# Nanobody variants against a clostridial 8-oxo-dGTP diphosphatase

Target, 8-oxo-dGTP diphosphatase from Clostridia: MAEYWDIYNKNFEKINKRVKRGDKLEDDEYHLVINAWIVNSKGEFLITQRVATKPHPLMWECTGGSAIEGDNPLDACVREIKEEVGLDIDVKTARHIGTTIRYYKNCPDILDVWLFKSDADISEITIQEEEVNDVMWADKKKILDLHYAGKFEANAFFGDVISKSEF

Starting nanobody, numbered sequentially along the chain: QVQLQESGGGLVQAGGSLRLSCAASGNIDRIESYGWYRQAPGKEREFVAGIIGGDTVYADSVKGRFTISRDNAKNTVYLQMNSLKPEDTAVYYCAAIRIDGRTWYWGQGTQVTVSS

Co-folded model of the target and the binder:
């Protein structure tokens, strides 16, 4: 079954258009992508490792993915968190970090970055093995070590999230 | 793109100090973090120190002796190296990492030689 993306303009407003996932977008058209950071009461972040068979193999990252037709940003966050790490996240803990545009050729997007709180134990995590190779709670030092080793897929607001986020 | 120009290297006796500078120019708006790396002859390039969002991180081998800092007005990153040892001898490289975490820019390197 084909998956569709709602299309947005540069002002982050949906326009009356959808495209099939993977199709070329026009210039001034954007799809929505979310990043969902999760922090626990110890100040650790839940990060996942990409599978070896996908682009940017074995890189570590926060949960994220494309919104689908009908999603608002939080719908997409909740769905992606559930799919990738098996958690039913409490949307009432959500905090918006920031929004920016990424100008990828033929597939520009709006990146919308959110932070959630959870004290789920690692034993409550169920990774989606088609997408995720490994998962961990990582403190700031661990994430920075991965970043400077070239093993962390940082995106917009990465520095702000890890430096300023508290439970 | 982004250009990084290192300076401040040289010859110093063990126990001495040097201050390295890295001036960044070009399209630097998308730079998320800066770091210093070093490569001794016959060795792999290794991390020395990094600075991101006001935070600093150091390799264990230099912690307490080296200090990384940034002057945002000058778009310059510094590495203050104190209590230098012969094993600190290496070419030191400045790196700038874009917000995607995958795009790295490197300077040409500056030689630091610590004599016993």
């Amino acid at each position: 079954m084909a998956e569709y993306w709602d299309i947005y303009n540069k002002n982050f407003e949906k326009i009356n258009k959808r495209v099939k996932r993977g199709d070329k977008l026009e210039d001034d058209e954007y799809h929505l992508v979310i990043n969902a950071w999760i922090v626990n009461s110890k100040g650790e972040f839940l990060i996942t490792q990409r599978v070896a068979t996908k682009p940017h193999p074995l890189m570590w990252e926060c949960t994220g993915g494309s919104a689908i037709e009908g999603d608002n940003p939080l719908d997409a966050c909740v769905r992606e968190i559930k799919e990738e790490v098996g958690l039913d996240i409490d949307v009432k803990t959500a905090r918006h970090i920031g929004t920016t545009i990424r100008y990828y050729k033929n597939c520009p997007d709006i990146l919308d970055v959110w932070l959630f709180k959870s004290d789920a134990d690692i034993s409550e995590i169920t990774i989606q093995e088609e997408e995720v190779n490994d998962v961990m709670w990582a403190d700031k030092k661990k994430i920075l070590d991965l970043h400077y080793a070239g093993k962390f897929e940082a995106n917009a607001f990465f520095g702000d999230v890890i430096s300023k986020s508290e439970f | 793109q982004v250009q990084l120009q290192e300076s401040g290297g040289g010859l110093v006796q063990a126990g001495g100090s040097l201050r390295l500078s890295c001036a960044a120019s070009g399209n630097i708006d998308r730079i998320e973090s800066y770091g210093w790396y070093r490569q001794a002859p016959g060795k792999e390039r290794e991390f020395v120190a990094g600075i991101i969002g006001g935070d600093t991180v150091y390799a264990d081998s230099v912690k307490g002796r080296f200090t990384i800092s940034r002057d945002n007005a000058k778009n310059t990153v510094y590495l203050q190296m104190n209590s230098l040892k012969p094993e600190d001898t290496a070419v030191y490289y400045c790196a700038a990492i874009r917000i995607d975490g995958r795009t790295w820019y490197w300077g040409q390197g500056t030689q630091v030689t610590v004599s016993s």

All structures and binding effects here are computed estimates, and none has been tested by experiment.

## Variant 1: p.Gly50Ser + p.Gly101Glu

The nanobody's Gly50, in CDR2, grazed target Tyr148, while Gly101 in CDR3 brushed target Phe152 and Ala154. Replacing both was predicted to weaken binding greatly, and no reliable binding mode emerged. Glycine fits tight spaces and unusual backbone angles, so either new side chain may have been hard to accommodate.

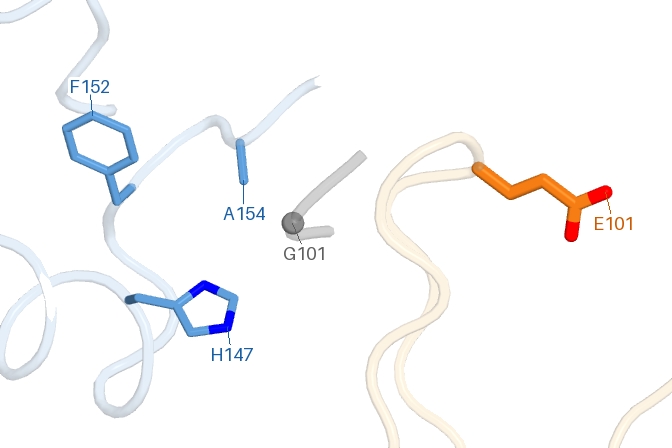
p.Gly101Glu overlaid on the earlier pose near target His147, Phe152 and Ala154, with the old side chain gray, the new one orange and the target blue. Only one of the repeated predictions is pictured each time, with dashes for its possible hydrogen bonds; the discussion ignores those that don't recur across predictions.

## Variant 2: p.Ser33Ala + p.Gly35Phe

In CDR1, Ser33 hydrogen-bonded to target His147, and Gly35 lightly touched target Tyr148. The calculation strongly disfavored this pair and could not place the nanobody with confidence. Alanine lacks serine's hydroxyl and phenylalanine could crowd Tyr148, so either might be responsible.

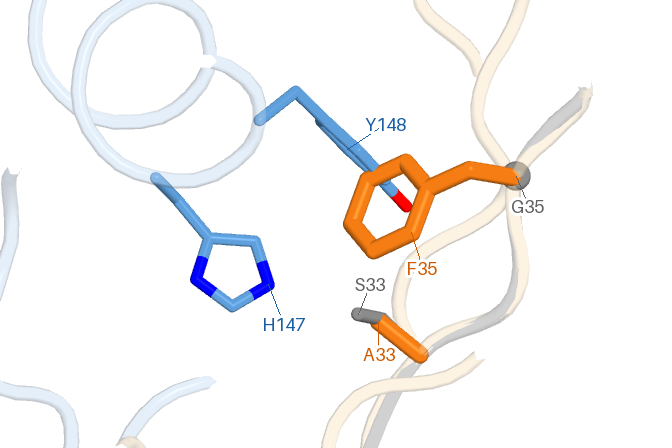
p.Ser33Ala + p.Gly35Phe overlaid on the earlier pose, with target His147 and Tyr148.

## Variant 3: p.Gly50Arg + p.Arg102Gly

Gly50 lay at the edge of target Tyr148. The nanobody's Arg102, in CDR3, rested against target His56 and Glu153, hydrogen-bonding to the first and forming a salt bridge with the second. Predicted affinity fell sharply, leaving no dependable pose. The loss of arginine's polar contacts could not be separated from the added bulk at position 50.

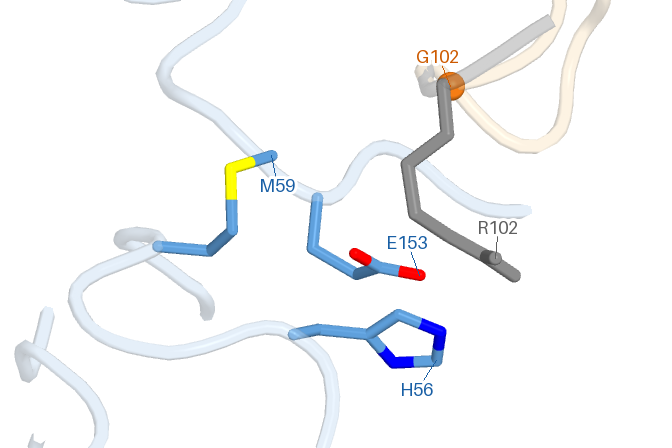
p.Arg102Gly overlaid on the earlier pose, with target His56, Met59 and Glu153.

## Variant 4: p.Gly50Arg

This time Gly50, beside target Tyr148, was changed alone. The variant was predicted to bind far worse, with no trustworthy pose. Arg50 was therefore enough to cause a loss like that of variant 3, leaving the importance of nanobody Arg102 unresolved. Together with variant 1, this suggested little room for a side chain at position 50.

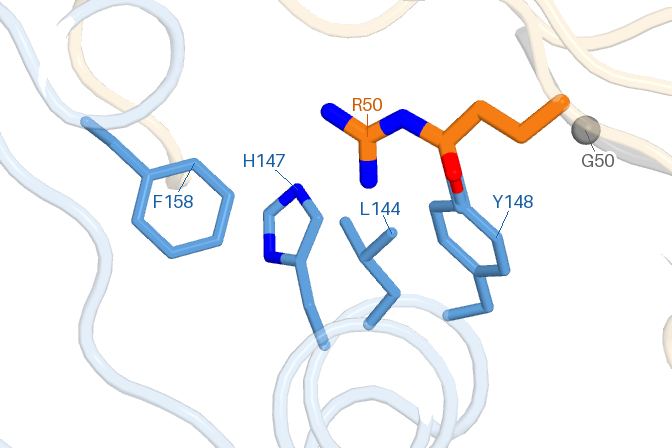
p.Gly50Arg with target Leu144, His147, Tyr148 and Phe158.

## Variant 5: p.Ile52Asn + p.Trp104Asp

Ile52 in CDR2 lay against target Phe158 and Gly159, and Trp104 in CDR3 against target Tyr148 and Gly150. The mutations were computed to be highly unfavorable.

The pose shifted, so that Asn52 only skimmed target Met59 and Gly150, and Asp104 target Pro55. Nanobody Glu32 lost its contacts with target Phe158 and Gly159, and Ile99 its backbone hydrogen bond to target Asn155. Small polar groups were probably poor substitutes for hydrophobic side chains on this surface.

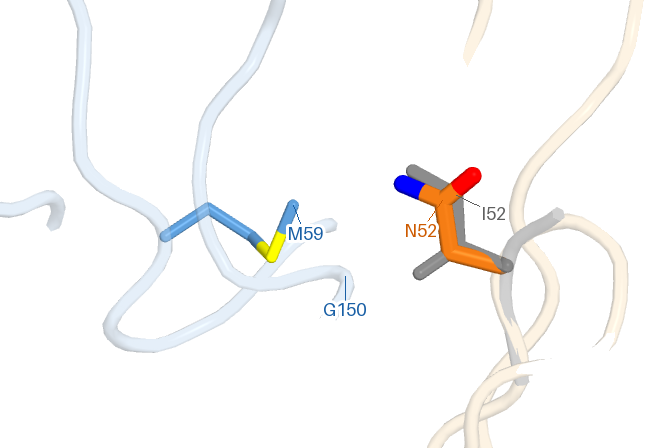
p.Ile52Asn with target Met59 and Gly150, the old nanobody overlaid on the new pose.

## Variant 6: p.Trp104Phe

Here Trp104, which covered target Tyr148 and Gly150, was exchanged for a smaller aromatic residue. Predicted affinity increased, and this became the best design so far.

Phe104 retained only the Gly150 contact. Elsewhere, nanobody Ser33 settled against target Tyr148 and Val57 against target Lys141. In CDR3, a backbone hydrogen bond from Asp100 to target Ala154 replaced that from Ile99 to target Asn155. The smaller ring may have let the nanobody seat better while keeping the site hydrophobic.

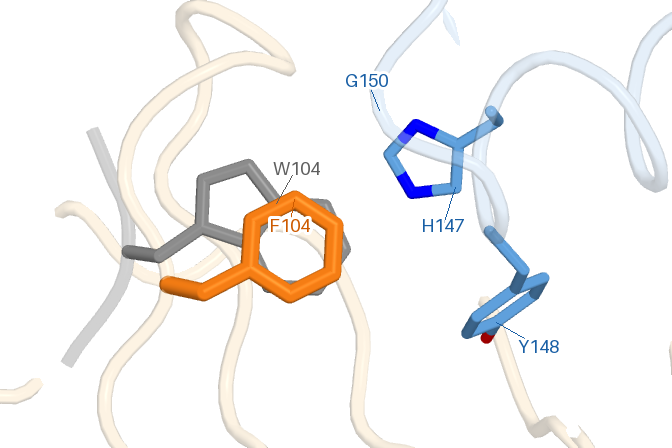
p.Trp104Phe with target His147, Tyr148 and Gly150.

## Variant 7: p.Ile51Leu + p.Asp100Trp

Ile51 in CDR2 hydrogen-bonded through its backbone to target Tyr148, as Asp100 did to target Ala154. The variant was predicted to bind much worse than variant 6.

Leu51 kept its bond, whereas Trp100 lost the link to Ala154 and leaned on the target's Arg102 and Asn155. The recently gained Ser33 and Val57 contacts disappeared, and nanobody Arg102 no longer nestled against target His56. The bulky ring may have displaced CDR3, though Leu51 could have contributed.

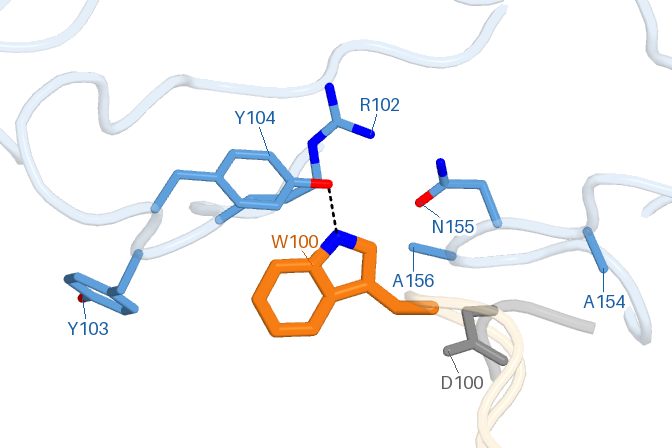
p.Asp100Trp with target Arg102, Tyr103, Tyr104, Ala154, Asn155 and Ala156.

## Variant 8: p.Gly35Leu + p.Tyr58Asn

Gly35 made only glancing contact with target Tyr148, as did CDR2's Tyr58 with target Lys141. The calculation heavily disfavored the pair and gave no credible placement. As in variant 2, bulk at position 35 may have crowded Tyr148, but that change was not isolated.

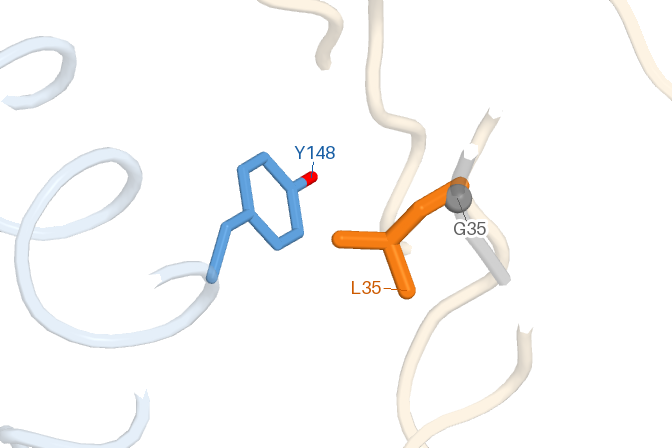
p.Gly35Leu with target Tyr148.

## Variant 9: p.Ser33Gly + p.Asp100Lys

Ser33 hydrogen-bonded to target His147 and sat against both it and Tyr148, while Asp100 held target Ala154 backbone to backbone. Predicted affinity dropped steeply, and the pose became uncertain. Glycine removed the hydroxyl and lysine reversed a charge, either of which might have unsettled its loop.

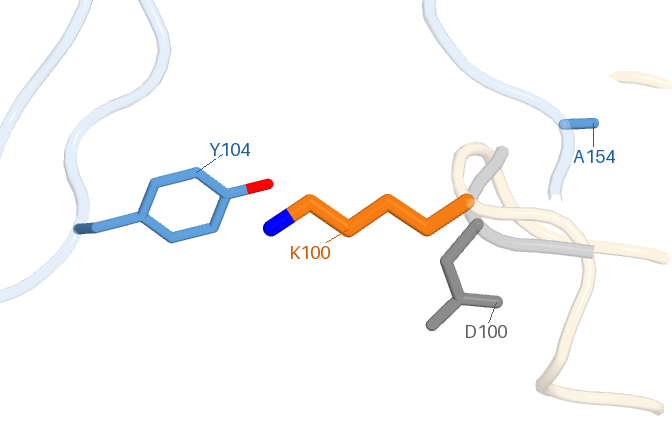
p.Asp100Lys with target Tyr104 and Ala154.

## Variant 10: p.Ile97Gln + p.Phe104Ser

In CDR3, Ile97 pressed against target His147 and Tyr148, and Phe104 against target Gly150. These mutations were predicted to weaken binding severely, and no convincing complex formed in the model. As in variant 5, replacing hydrophobic side chains with polar ones probably gave up useful burial.

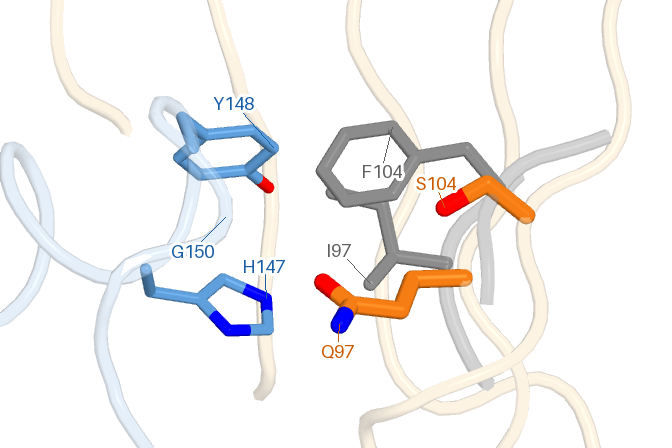
p.Ile97Gln + p.Phe104Ser overlaid on the earlier pose, with target His147, Tyr148 and Gly150.

## Variant 11: p.Tyr34Met + p.Asp100Arg

Tyr34 in CDR1 made a backbone hydrogen bond to target Tyr148, and Asp100 made one to target Ala154. Predicted affinity decreased.

Met34 preserved its bond, but Arg100 lost its own and merely grazed target Thr100, Ile101, Arg102 and Asn155. Nanobody Ile99 gained contact with target Ala154 and Phe158, while Glu32 let go of target Phe158 and Gly159, and Ser33 of Tyr148. The losses across both loops apparently outweighed that gain.

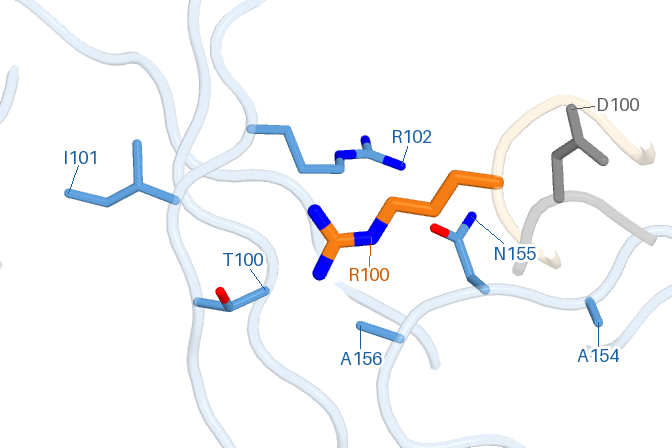
p.Asp100Arg with target Thr100, Ile101, Arg102, Ala154, Asn155 and Ala156.

## Variant 12: p.Ser33Met + p.Asp100Arg

Ser33 was tucked against target His147 and Tyr148, and Asp100 was bonded to target Ala154. The combination was computed to be very unfavorable, with no reliable pose. Since Arg100 had still allowed a pose in variant 11, suspicion fell on Met33, which is longer than serine and lacks its hydroxyl.

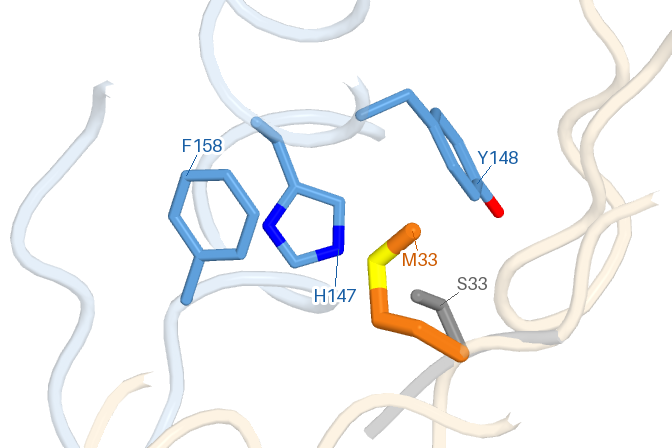
p.Ser33Met overlaid on the earlier pose, with target His147, Tyr148 and Phe158.

## Variant 13: p.Asp55Val

Asp55 in CDR2 formed a salt bridge with target Lys140. Predicted affinity was essentially unchanged, so variant 6 remained the best design so far. Val55 lay against target Ile162 and Ser163, and this nonpolar contact seemingly made up for the lost charge pair.

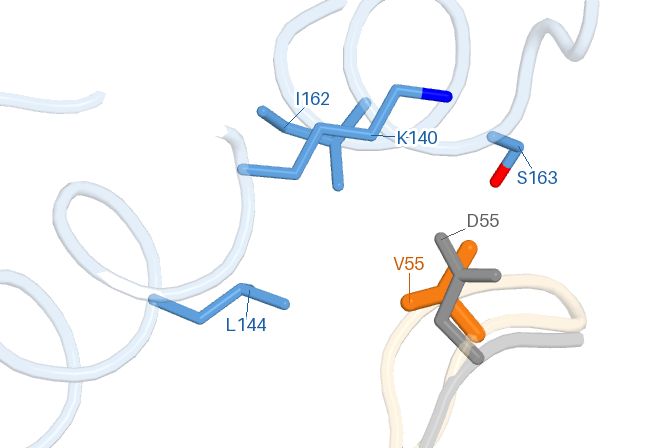
p.Asp55Val with target Lys140, Leu144, Ile162 and Ser163.

## Variant 14: p.Gly53Arg + p.Asp55Val

Gly53 in CDR2 had no lasting contact with the target, and Asp55 paired with target Lys140. This variant was predicted to bind better and became the best design so far.

Arg53 formed a salt bridge with target Asp160 and lay along Gly159 and Ser163, with Val55 also touching Ser163. Nanobody Ile52 reached target Ile162, although Ile99 lost contact with target Asn155. Because Val55 alone had been neutral, the gain probably came from Arg53 engaging the target helix, at least with Val55 present.

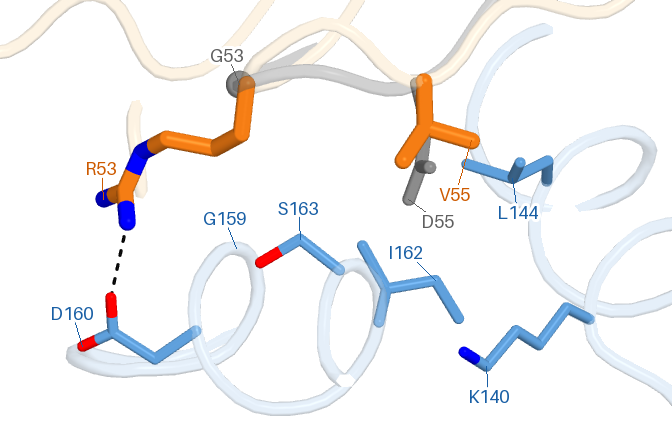
p.Gly53Arg + p.Asp55Val with target Lys140, Leu144, Gly159, Asp160, Ile162 and Ser163.

## Variant 15: p.Ser33Met + p.Tyr34Leu

Ser33 hydrogen-bonded to target His147 and touched Tyr148, to which Tyr34's backbone was bonded. Predicted affinity fell far below that of variant 14.

The nanobody adopted a different pose, with Met33 just brushing target Leu144 and Leu34 making no stable contact. This again suggested that position 33 needed a small hydrogen-bonding residue, although Leu34 may have shared the blame.

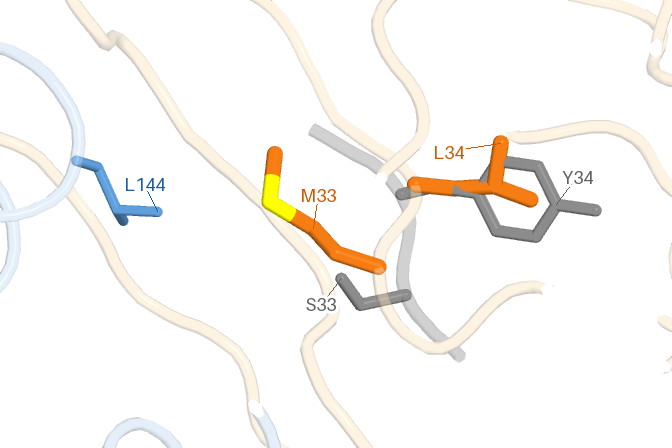
p.Ser33Met + p.Tyr34Leu with target Leu144, the old nanobody overlaid on the new pose.

## Variant 16: p.Arg53His + p.Tyr58Asp

Arg53 paired with target Asp160 and touched Gly159 and Ser163, while Tyr58 skimmed target Lys141. The calculation rated the change about neutral, and variant 14 was kept.

His53 stayed against Gly159 and hydrogen-bonded to Asp160, and Asp58 remained marginal. Nanobody Ser33 gained closer contact with target His147, while Ile52 left target Ile162. A hydrogen bond to Asp160 could apparently stand in for the salt bridge.

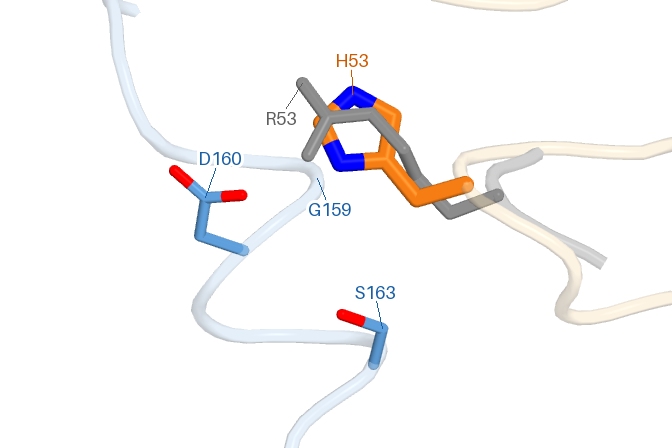
p.Arg53His with target Gly159, Asp160 and Ser163.

## Variant 17: p.Glu32Leu + p.Val57Ala

Glu32 in CDR1 hydrogen-bonded to the backbone of target Gly159, and Val57 in CDR2 contacted target Lys141, Leu144 and Tyr148. The pair was predicted to strengthen binding, giving a new best design so far.

Leu32 nestled against target His147 and Phe158, while Ala57 kept only Tyr148. Nanobody Ser33 drew closer to His147, and Ile99 regained its backbone bond to target Asn155. Tyr34's bond to Tyr148 was lost, as were the contacts of Ile52 with target Ile162 and Arg53 with target Ser163. Leucine plausibly suited the neighboring rings better than a carboxylate did, but neither mutation was tested alone.

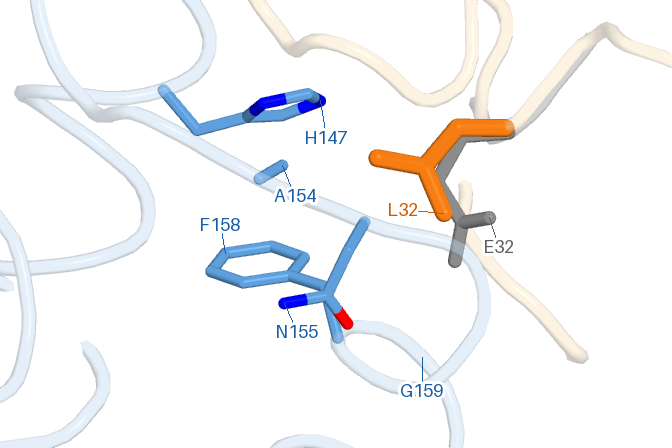
p.Glu32Leu with target His147, Ala154, Asn155, Phe158 and Gly159.

## Variant 18: p.Gly50Tyr + p.Asp100Thr

Gly50 still bordered target Tyr148, and Asp100 still bonded to the backbone of target Ala154. The variant was predicted to bind far worse than variant 17, and its pose could not be established. Crowding at position 50 would fit the earlier results, though Thr100 may also have disturbed CDR3.

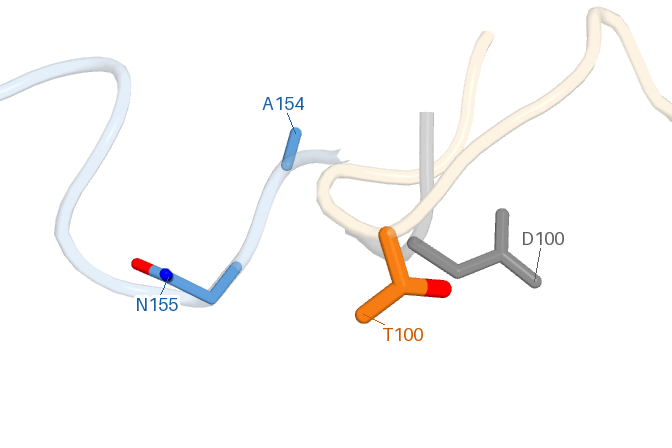
p.Asp100Thr overlaid on the earlier pose, with target Ala154 and Asn155.

## The final design

Variant 17 was the best overall, carrying p.Glu32Leu + p.Gly53Arg + p.Asp55Val + p.Val57Ala + p.Trp104Phe. It was predicted to bind far better than the starting nanobody, with a confidently modeled interface.

Final sequence: QVQLQESGGGLVQAGGSLRLSCAASGNIDRILSYGWYRQAPGKEREFVAGIIRGVTAYADSVKGRFTISRDNAKNTVYLQMNSLKPEDTAVYYCAAIRIDGRTFYWGQGTQVTVSS

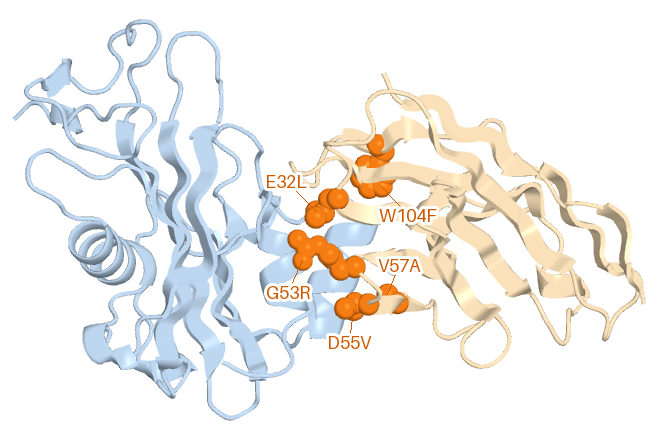
The final complex, with the target pale blue, the nanobody pale orange and the side chains that differ from the start as orange spheres.

## What the predictions favor for this target

The modeled interface centered on target His147 and Tyr148. Nanobody Ser33 hydrogen-bonded to His147, Ile97 covered both rings, and Phe47 and Ala57 flanked Tyr148, with which Tyr37 and Ile51 made hydrogen bonds involving backbone atoms. Around this center, the predictions favored hydrophobic side chains: Leu32 and Ile52 by target Phe158, and phenylalanine rather than tryptophan at 104, over target Gly150. Position 55 accepted valine or aspartate.

Polar contacts lined the edges. Position 53 suited arginine, or apparently histidine, opposite target Asp160. Nanobody Arg102 engaged target His56 and Glu153, while the backbones of Ile99 and Asp100 bonded to target Asn155 and Ala154.

The predictions argued against enlarging Gly35 or Gly50, replacing Ser33 or Asp100, and putting polar residues at 52, 97 or 104. Of these warnings, only the one at position 50 was supported by a mutation tested alone.